Scientist: The target is mannose-6-phosphate isomerase from Rhizobium: MLDIGDSHVVKHIVVNPGKRLSLQYHNHRSERWTAVSGHGIAEIDGTEHALQLGHTVDIPLKATHRVSCTGDKPLVFIEIQYGELLDENDIIRLSDDYNRV

The starting antibody Fv, with its heavy (H:) and light (L:) chains each numbered sequentially, is: VH: EVQLQESGPSLVKPSQTLSLTCSVTGDSVTRAYLSWIRKFPGNKLEYMGYINPFGELYYHPSLKSRISITRDTSKNQYYLQLNSVTTEDTATYYCARALLDYWGQGTSVTVSS VL: DIVLTQSPATLSVTPGDSVSLSCRASQSVDVLLHWYQQKSHESPRLLIKYADILESGIPSRFSGSGSGTDFTLSINSVETEDFGMYFCQQLRELPWTFGGGTKLEIK

Structure prediction before any mutation:
Amino acid sequence: MLDIGDSHVVKHIVVNPGKRLSLQYHNHRSERWTAVSGHGIAEIDGTEHALQLGHTVDIPLKATHRVSCTGDKPLVFIEIQYGELLDENDIIRLSDDYNRV
Amino acid sequence: EVQLQESGPSLVKPSQTLSLTCSVTGDSVTRAYLSWIRKFPGNKLEYMGYINPFGELYYHPSLKSRISITRDTSKNQYYLQLNSVTTEDTATYYCARALLDYWGQGTSVTVSS
Amino acid sequence: DIVLTQSPATLSVTPGDSVSLSCRASQSVDVLLHWYQQKSHESPRLLIKYADILESGIPSRFSGSGSGTDFTLSINSVETEDFGMYFCQQLRELPWTFGGGTKLEIK
Repeated sequence: MLDIGDSHVVKHIVVNPGKRLSLQYHNHRSERWTAVSGHGIAEIDGTEHALQLGHTVDIPLKATHRVSCTGDKPLVFIEIQYGELLDENDIIRLSDDYNRV
Repeated sequence: EVQLQESGPSLVKPSQTLSLTCSVTGDSVTRAYLSWIRKFPGNKLEYMGYINPFGELYYHPSLKSRISITRDTSKNQYYLQLNSVTTEDTATYYCARALLDYWGQGTSVTVSS
Repeated sequence: DIVLTQSPATLSVTPGDSVSLSCRASQSVDVLLHWYQQKSHESPRLLIKYADILESGIPSRFSGSGSGTDFTLSINSVETEDFGMYFCQQLRELPWTFGGGTKLEIK
């Protein structure tokens, strides 16, 4: 957690080589991710987006998303959250691609 | 703009393999999920499965023993194989991209002797 | 599998009427529900994603609402081009499933 304001939250996120975060979405917030080092892929609404130095991606409200580190060094990005409700509990995680059973 | 086009035979005999191709054109720099869906006579839609950008597969459990989804990224083409078809596989077959926001026009397939 | 039940099966209206189409899920899908339109001899077209987000390029007379198990597609002042089939689809869990559809037809 780098910063908290009335209308935003800023986080520093690290994803280690070979790791992929679980698929998730938020009901009340949007996010912007700006890569500062490393290489990765953001999957947003079922579409692949490159995430590396010089890249910024936007996570619209409710969009399903996840991130993978694809390089040999950690992927590091800054996450900016904004929206109606900025609550750490506003996260729904899917255990696999859309809860395979 | 992205466009999807299904192609393949319109008539297949029972017990044969149905083979369809989905050709993706337009702005193809972004990879996405590619799904197959079919619409039976009577307007029933059935989700068949996908291949995702990482090459990971999902197949509907009722089709898992007979279905294969593959791709050729150099041609921007995706393929559906459905083995051992019966008349119950008669349907219009669609490919769709991402979270089903872009659909092909569909191709009608009849399974008949 | 999550079953989606759409009602009514057929809705007959005059252009200019406002209408609501229902989709009910057999278990909660939270907000992971899309709406599609399919006209005769055409493929499905995405109208609403995630229950209430209008897809780019779709006229503002379309709107969606609901969460959990009960969802509504609304068309304010139906136009002649709106007649056709409407389907809901859940993305909460695989296999993704579709409703049986509502036919919107001219009275």

Colleague: All structures and binding outcomes here are computed predictions, not measurements.

Scientist: The first design is H:A32N/H:N52K/H:L99K/L:W96I. What do the old residues touch?

Colleague: On the target, H:Ala32 meets Thr47, H:Asn52 hydrogen-bonds to Asp97, H:Leu99 lies against Asp45, Gly46 and Tyr98, and L:Trp96 also meets Tyr98. Predicted binding is greatly reduced, and no reliable pose emerges. Disturbing both nonpolar contacts with Tyr98 may contribute. The starting antibody remains the template.

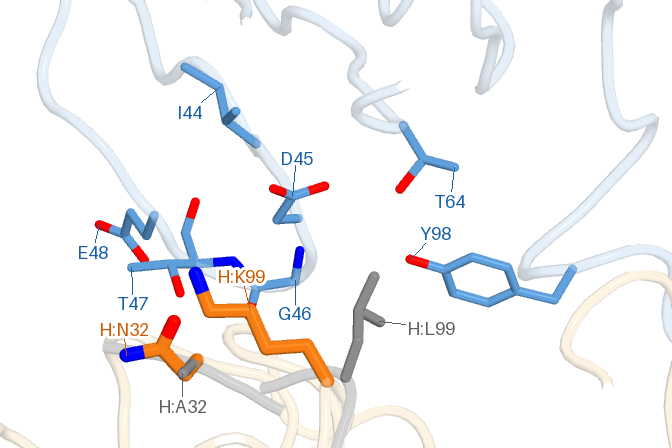
H:L99K/H:A32N overlaid on the template's pose near target Gly46 and Thr47, with old side chains gray, new ones orange and target residues blue. Each close-up shows one of several predicted models, with close polar atoms joined by dashes; a bond that most other predictions lack is treated as absent in the text.

Scientist: What about H:R31L/H:A32Y/H:L57Q/L:L94D?

Colleague: H:Arg31, H:Leu57 and L:Leu94 hydrogen-bond through their backbones to target Glu48, Arg100 and Tyr98, respectively, and H:Ala32 touches Thr47. This design ranks far lower, its placement uncertain. Perhaps tyrosine crowds the alanine's space, or aspartate sits poorly near target Asp97.

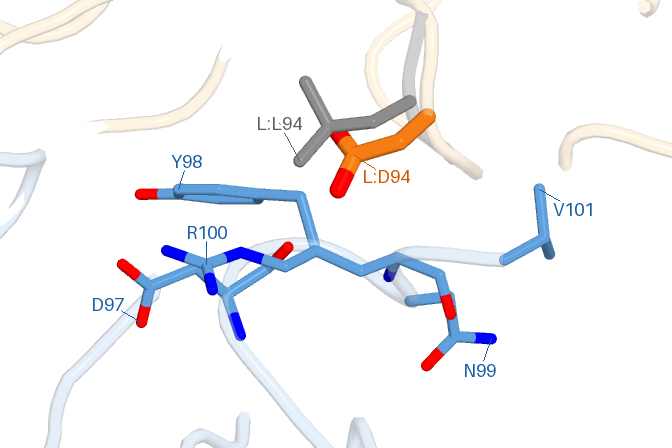
L:L94D overlaid on the template's pose beside target Asp97, Tyr98 and Arg100.

Scientist: And H:R31S/H:Y33Q/L:R92I/L:L94M?

Colleague: H:Tyr33 hydrogen-bonds to target Glu43, Arg66, Asp97 and the Gly46 backbone. H:Arg31 meets Glu48, L:Leu94 meets Tyr98 and Arg100, and L:Arg92 only grazes the target. The set is computed to be highly unfavorable, with no dependable pose. Losing the tyrosine's network without compensation is one possible cause.

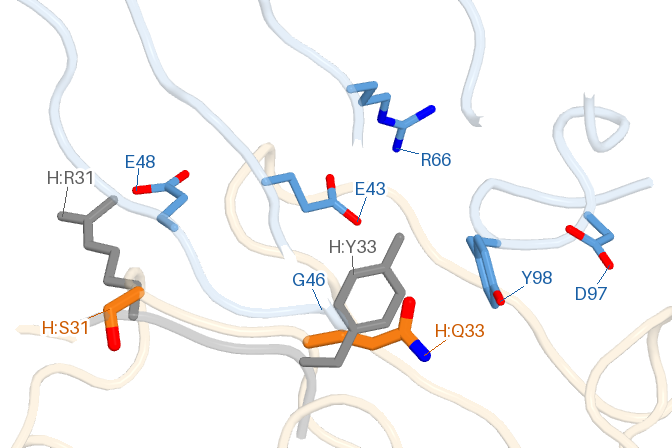
H:Y33Q/H:R31S with target Glu43, Glu48, Arg66 and Asp97.

Scientist: How does H:T30R/L:V31I/L:Y50D/L:L94I fare?

Colleague: H:Thr30 touches target Thr47, L:Val31 touches Lys62, and L:Leu94 rests against Tyr98 and Arg100. L:Tyr50 hydrogen-bonds to Asp45 and covers Lys62 and Ala63. Predicted binding is much weaker, and the complex is poorly defined. An aspartate facing Asp45 could be repelled, though the other swaps may matter too.

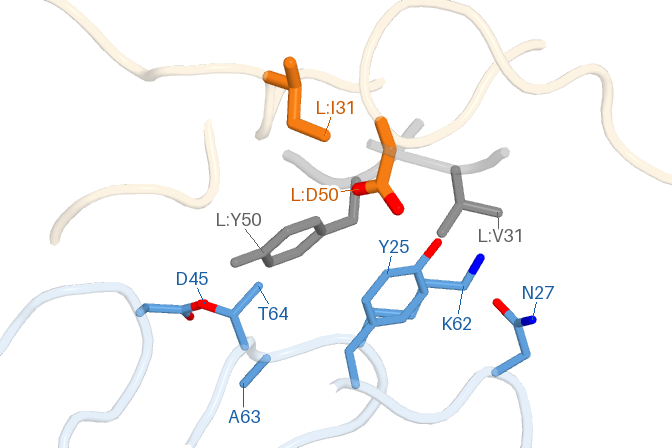
L:Y50D/L:V31I with target Asp45, Lys62 and Ala63.

Scientist: What happens with H:Y33I/H:L57R/L:D30S?

Colleague: H:Tyr33 has its polar network, H:Leu57 its backbone bond to target Arg100, and L:Asp30 a hydrogen bond to Tyr25. The design ranks far below the template and finds no convincing pose. Isoleucine cannot make the tyrosine's side-chain bonds, and the new arginine may repel Arg100.

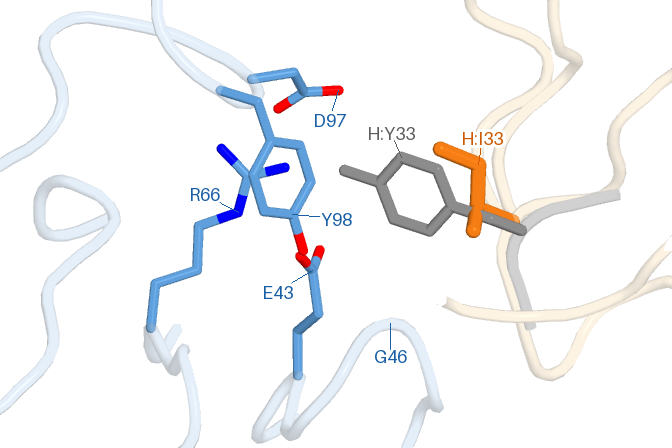
H:Y33I overlaid on the template's pose near target Glu43, Gly46 and Arg66.

Scientist: Next is H:P53Y/L:L32A.

Colleague: H:Pro53 touches target Glu48, and L:Leu32 leans on Tyr25. Predicted binding is improved, making this the template. H:Tyr53 spreads across the strand residues Ile41, Glu43 and Glu48 and hydrogen-bonds to Glu43. L:Ala32 still meets Tyr25, while L:Val31 gains a backbone bond to it. The ring probably covers more surface, and alanine may let the light-chain loop approach more closely.

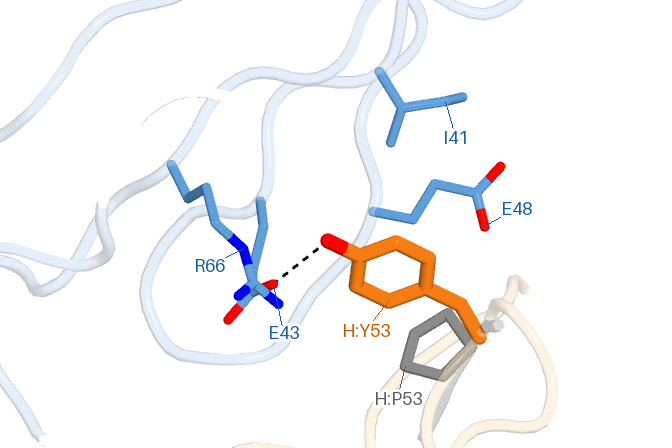
H:P53Y with target Ile41, Glu43 and Glu48.

Scientist: What does L:D30E/L:L91Q do?

Colleague: L:Asp30 now hydrogen-bonds to target Tyr25 and Asn27 and touches Ile92, while L:Leu91 only brushes target Leu94. Predicted binding falls sharply, without a trustworthy pose. Glutamate keeps the charge, but its extra length may misplace those bonds. Glutamine could also unsettle its own loop.

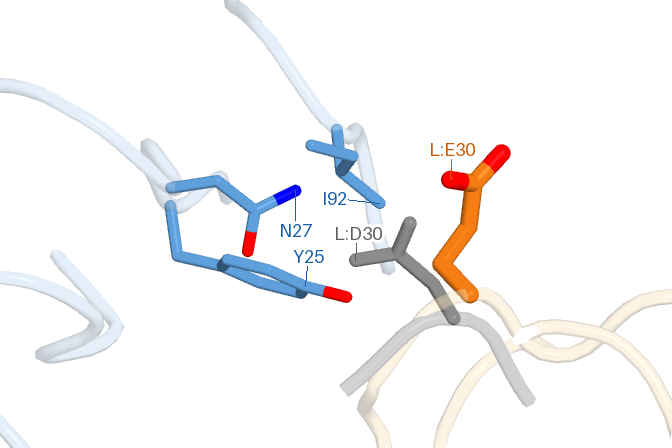
L:D30E with target Tyr25, Asn27 and Ile92.

Scientist: And H:L57F/L:V31T/L:Y50I?

Colleague: H:Leu57 touches target Val101. L:Val31 contacts Tyr25 and Lys62, and L:Tyr50 hydrogen-bonds to Asp45 and Thr64 while covering Lys62 and Ala63. This design ranks higher and becomes the template. L:Thr31 keeps the backbone bond to Tyr25 and adds hydrogen bonds to Tyr25 and Asn27, plausibly because it offers a hydroxyl at valine's size. L:Ile50 nestles against Tyr25 and Lys62, its backbone bonding to Lys62. H:Phe57 makes no lasting contact, so the light-chain swaps seem the likelier contributors.

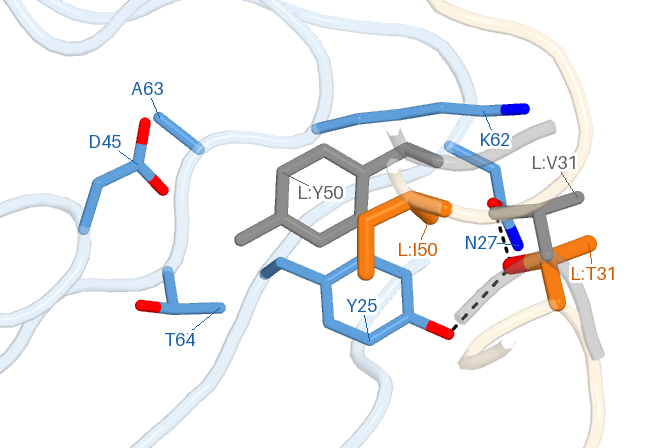
L:Y50I/L:V31T with target Tyr25, Asn27 and Lys62.

Scientist: How about H:Y33F/H:F54W/L:E93Q?

Colleague: H:Tyr33 bonds to target Glu43, Arg66 and Gly46, H:Phe54 lies against Ile41, Ser68 and Thr70, and L:Glu93 skims Ser95. Predicted binding is far weaker. H:Phe33 and L:Gln93 have no stable contacts, H:Trp54 meets Arg20 instead, and H:Arg31 loses its backbone bond to Glu48. The heavy-chain loops appear displaced, perhaps by the larger ring or the missing hydroxyl.

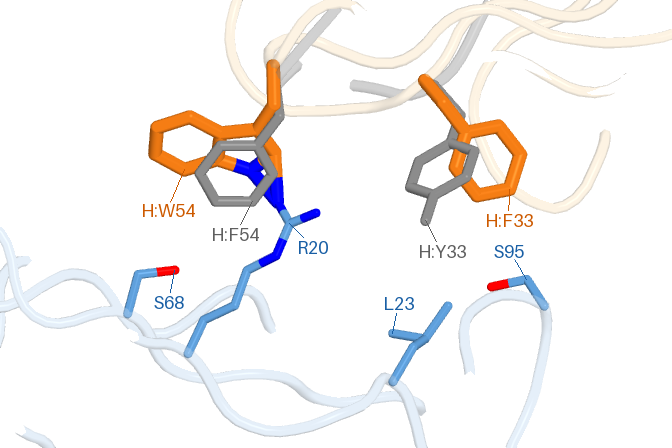
H:F54W/H:Y33F with the old binder overlaid on the new pose, near target Arg20, Leu23 and Ser68.

Scientist: What comes of H:Y33V/H:L34R/H:N52R/H:Y53F?

Colleague: H:Tyr33 holds those same bonds, H:Leu34 has no regular target contact, H:Asn52 grazes Arg66, and H:Tyr53 now rests on Glu48. The combination is computed to be favorable and is the new template. H:Val33 keeps the backbone bond to Gly46. H:Arg52 forms a salt bridge with Glu43, despite lying near the like-charged Arg66. H:Phe53 covers Ile41, Glu43, Gly46, Thr47 and Glu48, while H:Arg34 stays off the target. Arginine may take over the tyrosine's hold on Glu43, which would explain why H:Tyr33 is dispensable here.

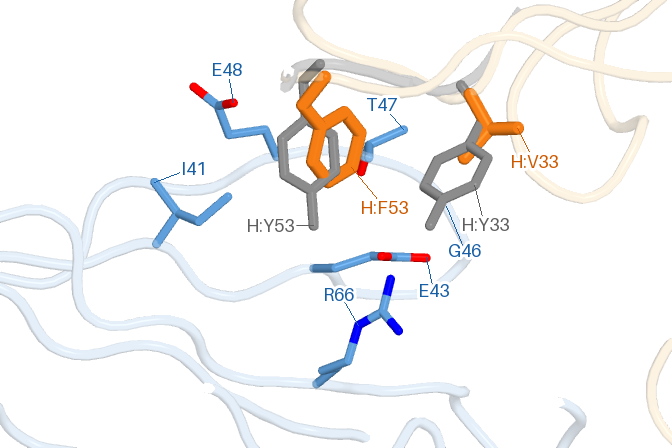
H:Y53F/H:Y33V with target Ile41, Glu43, Gly46 and Glu48.

Scientist: Then there is H:Y50F/H:A98V/L:D52N/L:I53V.

Colleague: H:Tyr50 brushes target Asp97 and H:Ala98 sits against Gly46. L:Asp52 forms a salt bridge with Lys62, which L:Ile53 also touches. Conservative as these swaps are, the design ranks much lower. H:Phe50 reaches Tyr98 and L:Val53 still meets Lys62, but H:Val98 hardly reaches Gly46, and L:Asn52 offers Lys62 only a neutral hydrogen bond. The lost charge pair and looser fit at Gly46 may both count.

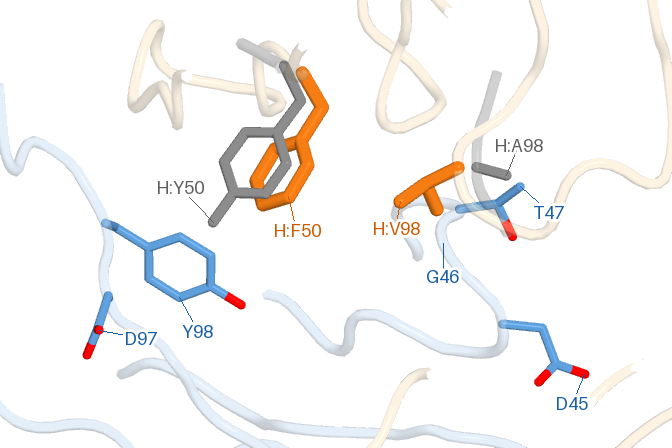
H:A98V/H:Y50F with target Gly46, Asp97 and Tyr98.

Scientist: What about L:V29S/L:I50Q/L:R92D?

Colleague: L:Val29 grazes target Tyr25, and L:Ile50 contacts Tyr25 and Lys62. L:Arg92 lies along Ile92 and bonds to the Arg93 backbone. Predicted binding is heavily reduced. L:Ser29 remains marginal, L:Gln50 bonds to Lys62 but leaves Tyr25, and L:Asp92 only skims target Leu94 and Ser95. Polar contact with Lys62 apparently cannot offset the lost packing and the arginine's reach.

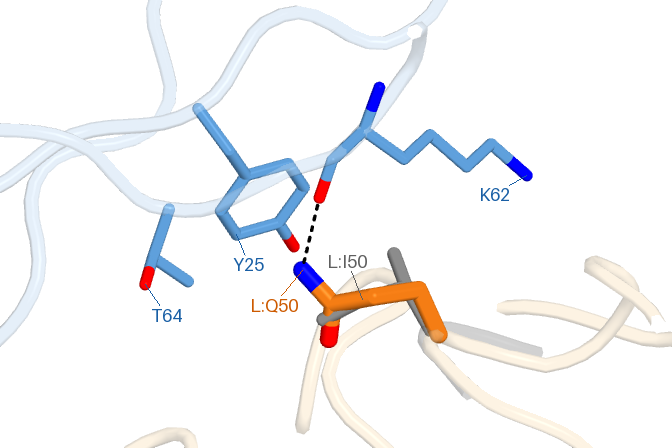
L:I50Q with target Tyr25, Lys62 and Thr64.

Scientist: And H:A32E/H:F53R/L:T31Y?

Colleague: H:Ala32 lightly touches target Gly46 and Thr47, H:Phe53 covers the Ile41 patch, and L:Thr31 bonds to Tyr25 and Asn27. These swaps are computed to be very unfavorable, leaving the pose unresolved. Glutamate approaches an already acidic surface, arginine replaces a well-seated ring, and tyrosine may be too bulky for the threonine's site.

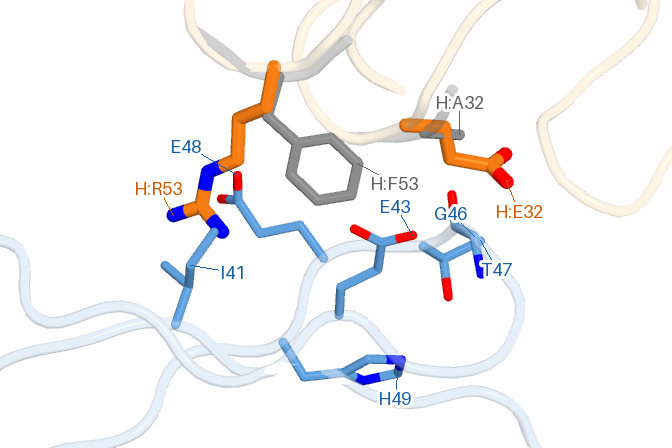
H:F53R/H:A32E overlaid on the template's pose near target Ile41, Glu43 and Glu48.

Scientist: How does H:R52Y/H:L99K compare?

Colleague: H:Arg52 pairs with target Glu43 near Arg66, and H:Leu99 touches Asp45 and Thr64. Predicted binding is essentially unchanged, so the template stays. H:Tyr52 hydrogen-bonds to Glu43, while H:Lys99 supplies the salt bridge and contacts Asp45, Gly46 and Thr64. Glu43 seems able to take its positive partner from either loop. This also suggests that H:L99K alone does not explain the first design's outcome, although the template differs.

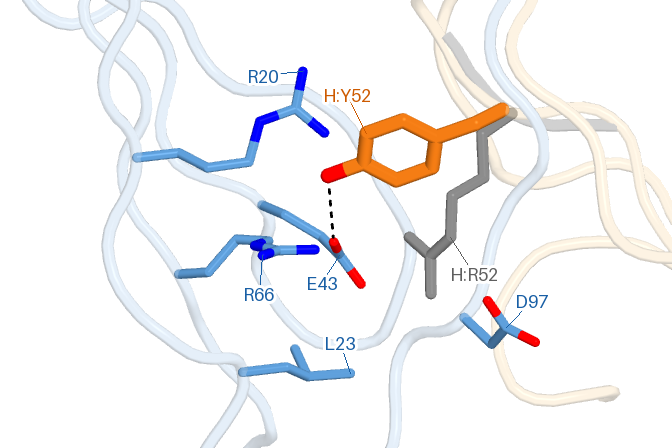
H:R52Y with target Glu43, Arg66 and Asp97.

Scientist: What happens with L:I50P/L:R92F?

Colleague: L:Ile50 meets target Tyr25 and Lys62, and L:Arg92 engages Ile92 and the Arg93 backbone. The pair ranks far lower. L:Pro50 keeps the isoleucine's contacts, and L:Phe92 touches Ile92, making a backbone bond to Ser95 instead of reaching Arg93. However, L:Thr31 loses its backbone bond to Tyr25, and L:Lys49 its salt bridge with Asp45. Rigid proline may distort its surroundings.

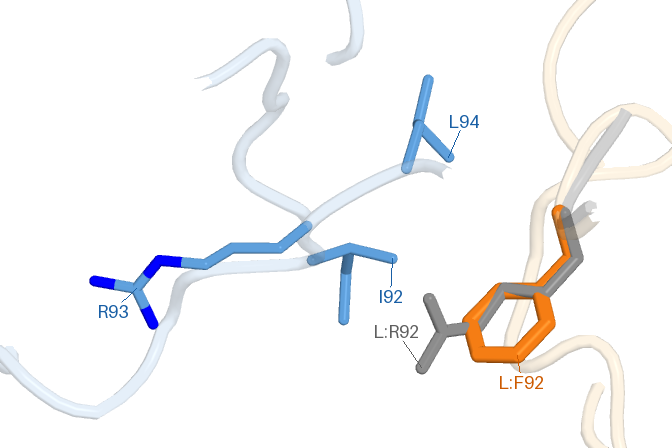
L:R92F with target Ile92, Arg93 and Leu94.

Scientist: And H:L99F/L:T31V?

Colleague: H:Leu99 touches target Asp45 and Thr64, and L:Thr31 hydrogen-bonds to Tyr25 and Asn27. Predicted binding is much weaker. H:Phe99 additionally reaches Leu23 and Gly46, but L:Val31 keeps only its backbone bond and packing with Tyr25, and L:Ile50 loses its bond to Lys62. The missing hydroxyl is a plausible cause, though the bulky ring could also shift the fit.

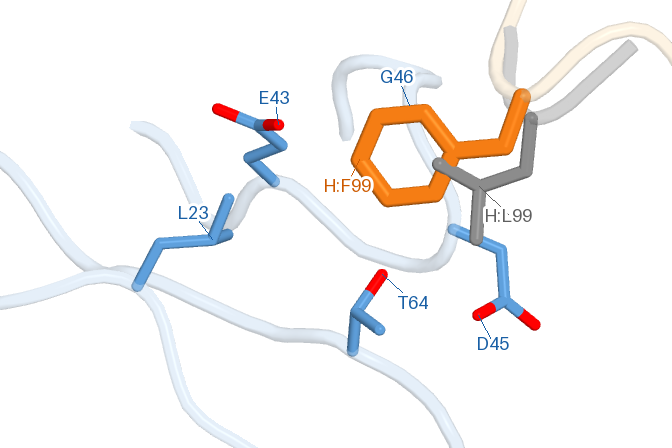
H:L99F with target Leu23, Asp45, Gly46 and Thr64.

Scientist: What about H:Y50L/H:L99A/L:I50A?

Colleague: H:Tyr50 grazes target Asp97, H:Leu99 meets Asp45 and Thr64, and L:Ile50 meets Tyr25 and Lys62. Predicted binding is greatly reduced. H:Leu50 reaches Tyr98, but H:Ala99 scarcely touches Asp45, L:Ala50 holds Lys62 without Tyr25, and H:Phe53 slips off Ile41. The alanines probably leave gaps.

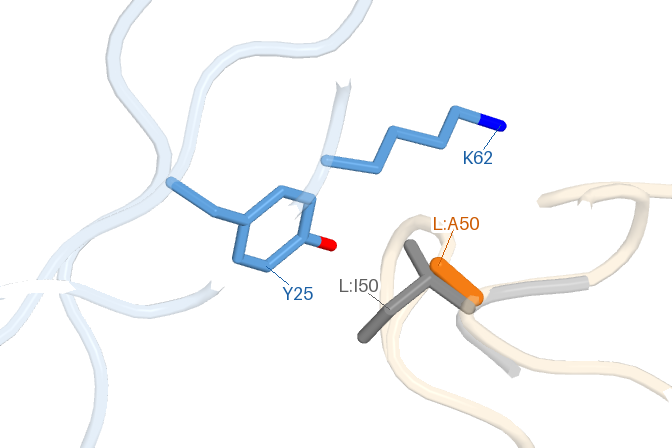
L:I50A with target Tyr25 and Lys62.

Scientist: Which design is best overall?

Colleague: The current template, which carries H:Y33V/H:L34R/H:N52R/H:P53F/H:L57F/L:V31T/L:L32A/L:Y50I. It ranks far higher than the start, with moderate confidence in its predicted interface. Its sequence is: VH: EVQLQESGPSLVKPSQTLSLTCSVTGDSVTRAVRSWIRKFPGNKLEYMGYIRFFGEFYYHPSLKSRISITRDTSKNQYYLQLNSVTTEDTATYYCARALLDYWGQGTSVTVSS VL: DIVLTQSPATLSVTPGDSVSLSCRASQSVDTALHWYQQKSHESPRLLIKIADILESGIPSRFSGSGSGTDFTLSINSVETEDFGMYFCQQLRELPWTFGGGTKLEIK

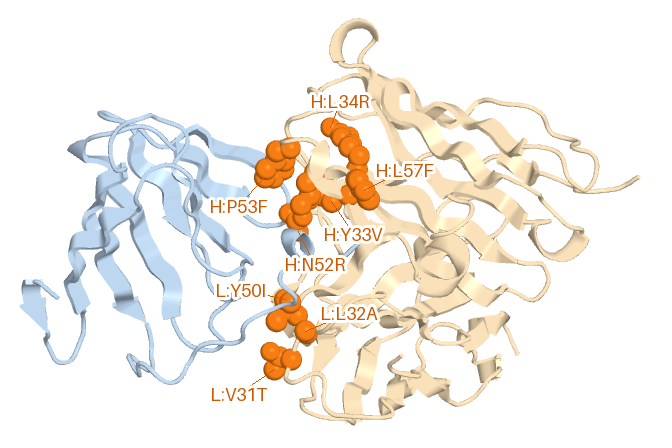
The final complex, with the target pale blue, the binder pale orange and side chains that differ from the start as orange spheres.

Scientist: So what does this target want from a binder?

Colleague: Every swap came with others, so individual roles are inferred. On the heavy chain, the predictions favor an aromatic ring at H:53 over the target's Ile41 patch, backbone bonds from H:31 and H:33 to Glu48 and Gly46, and a positive partner for Glu43. That can be H:Arg52, or H:Lys99 alongside H:Tyr52. H:99 seems to need enough length to reach Asp45 and Thr64.

On the light chain, they favor a small hydroxyl side chain at L:31 for Tyr25 and Asn27, flanked by L:Asp30 and a small L:Ala32. They also favor a branched hydrophobic residue at L:50 against Tyr25 and Lys62, an acid at L:52 for Lys62, and arginine at L:92 reaching the Arg93 backbone.

They disfavor designs that enlarge H:Ala32, add acids beside the target's acidic residues, remove the L:Thr31 hydroxyl, shrink L:Ile50 or make it polar, or leave Glu43 without a partner.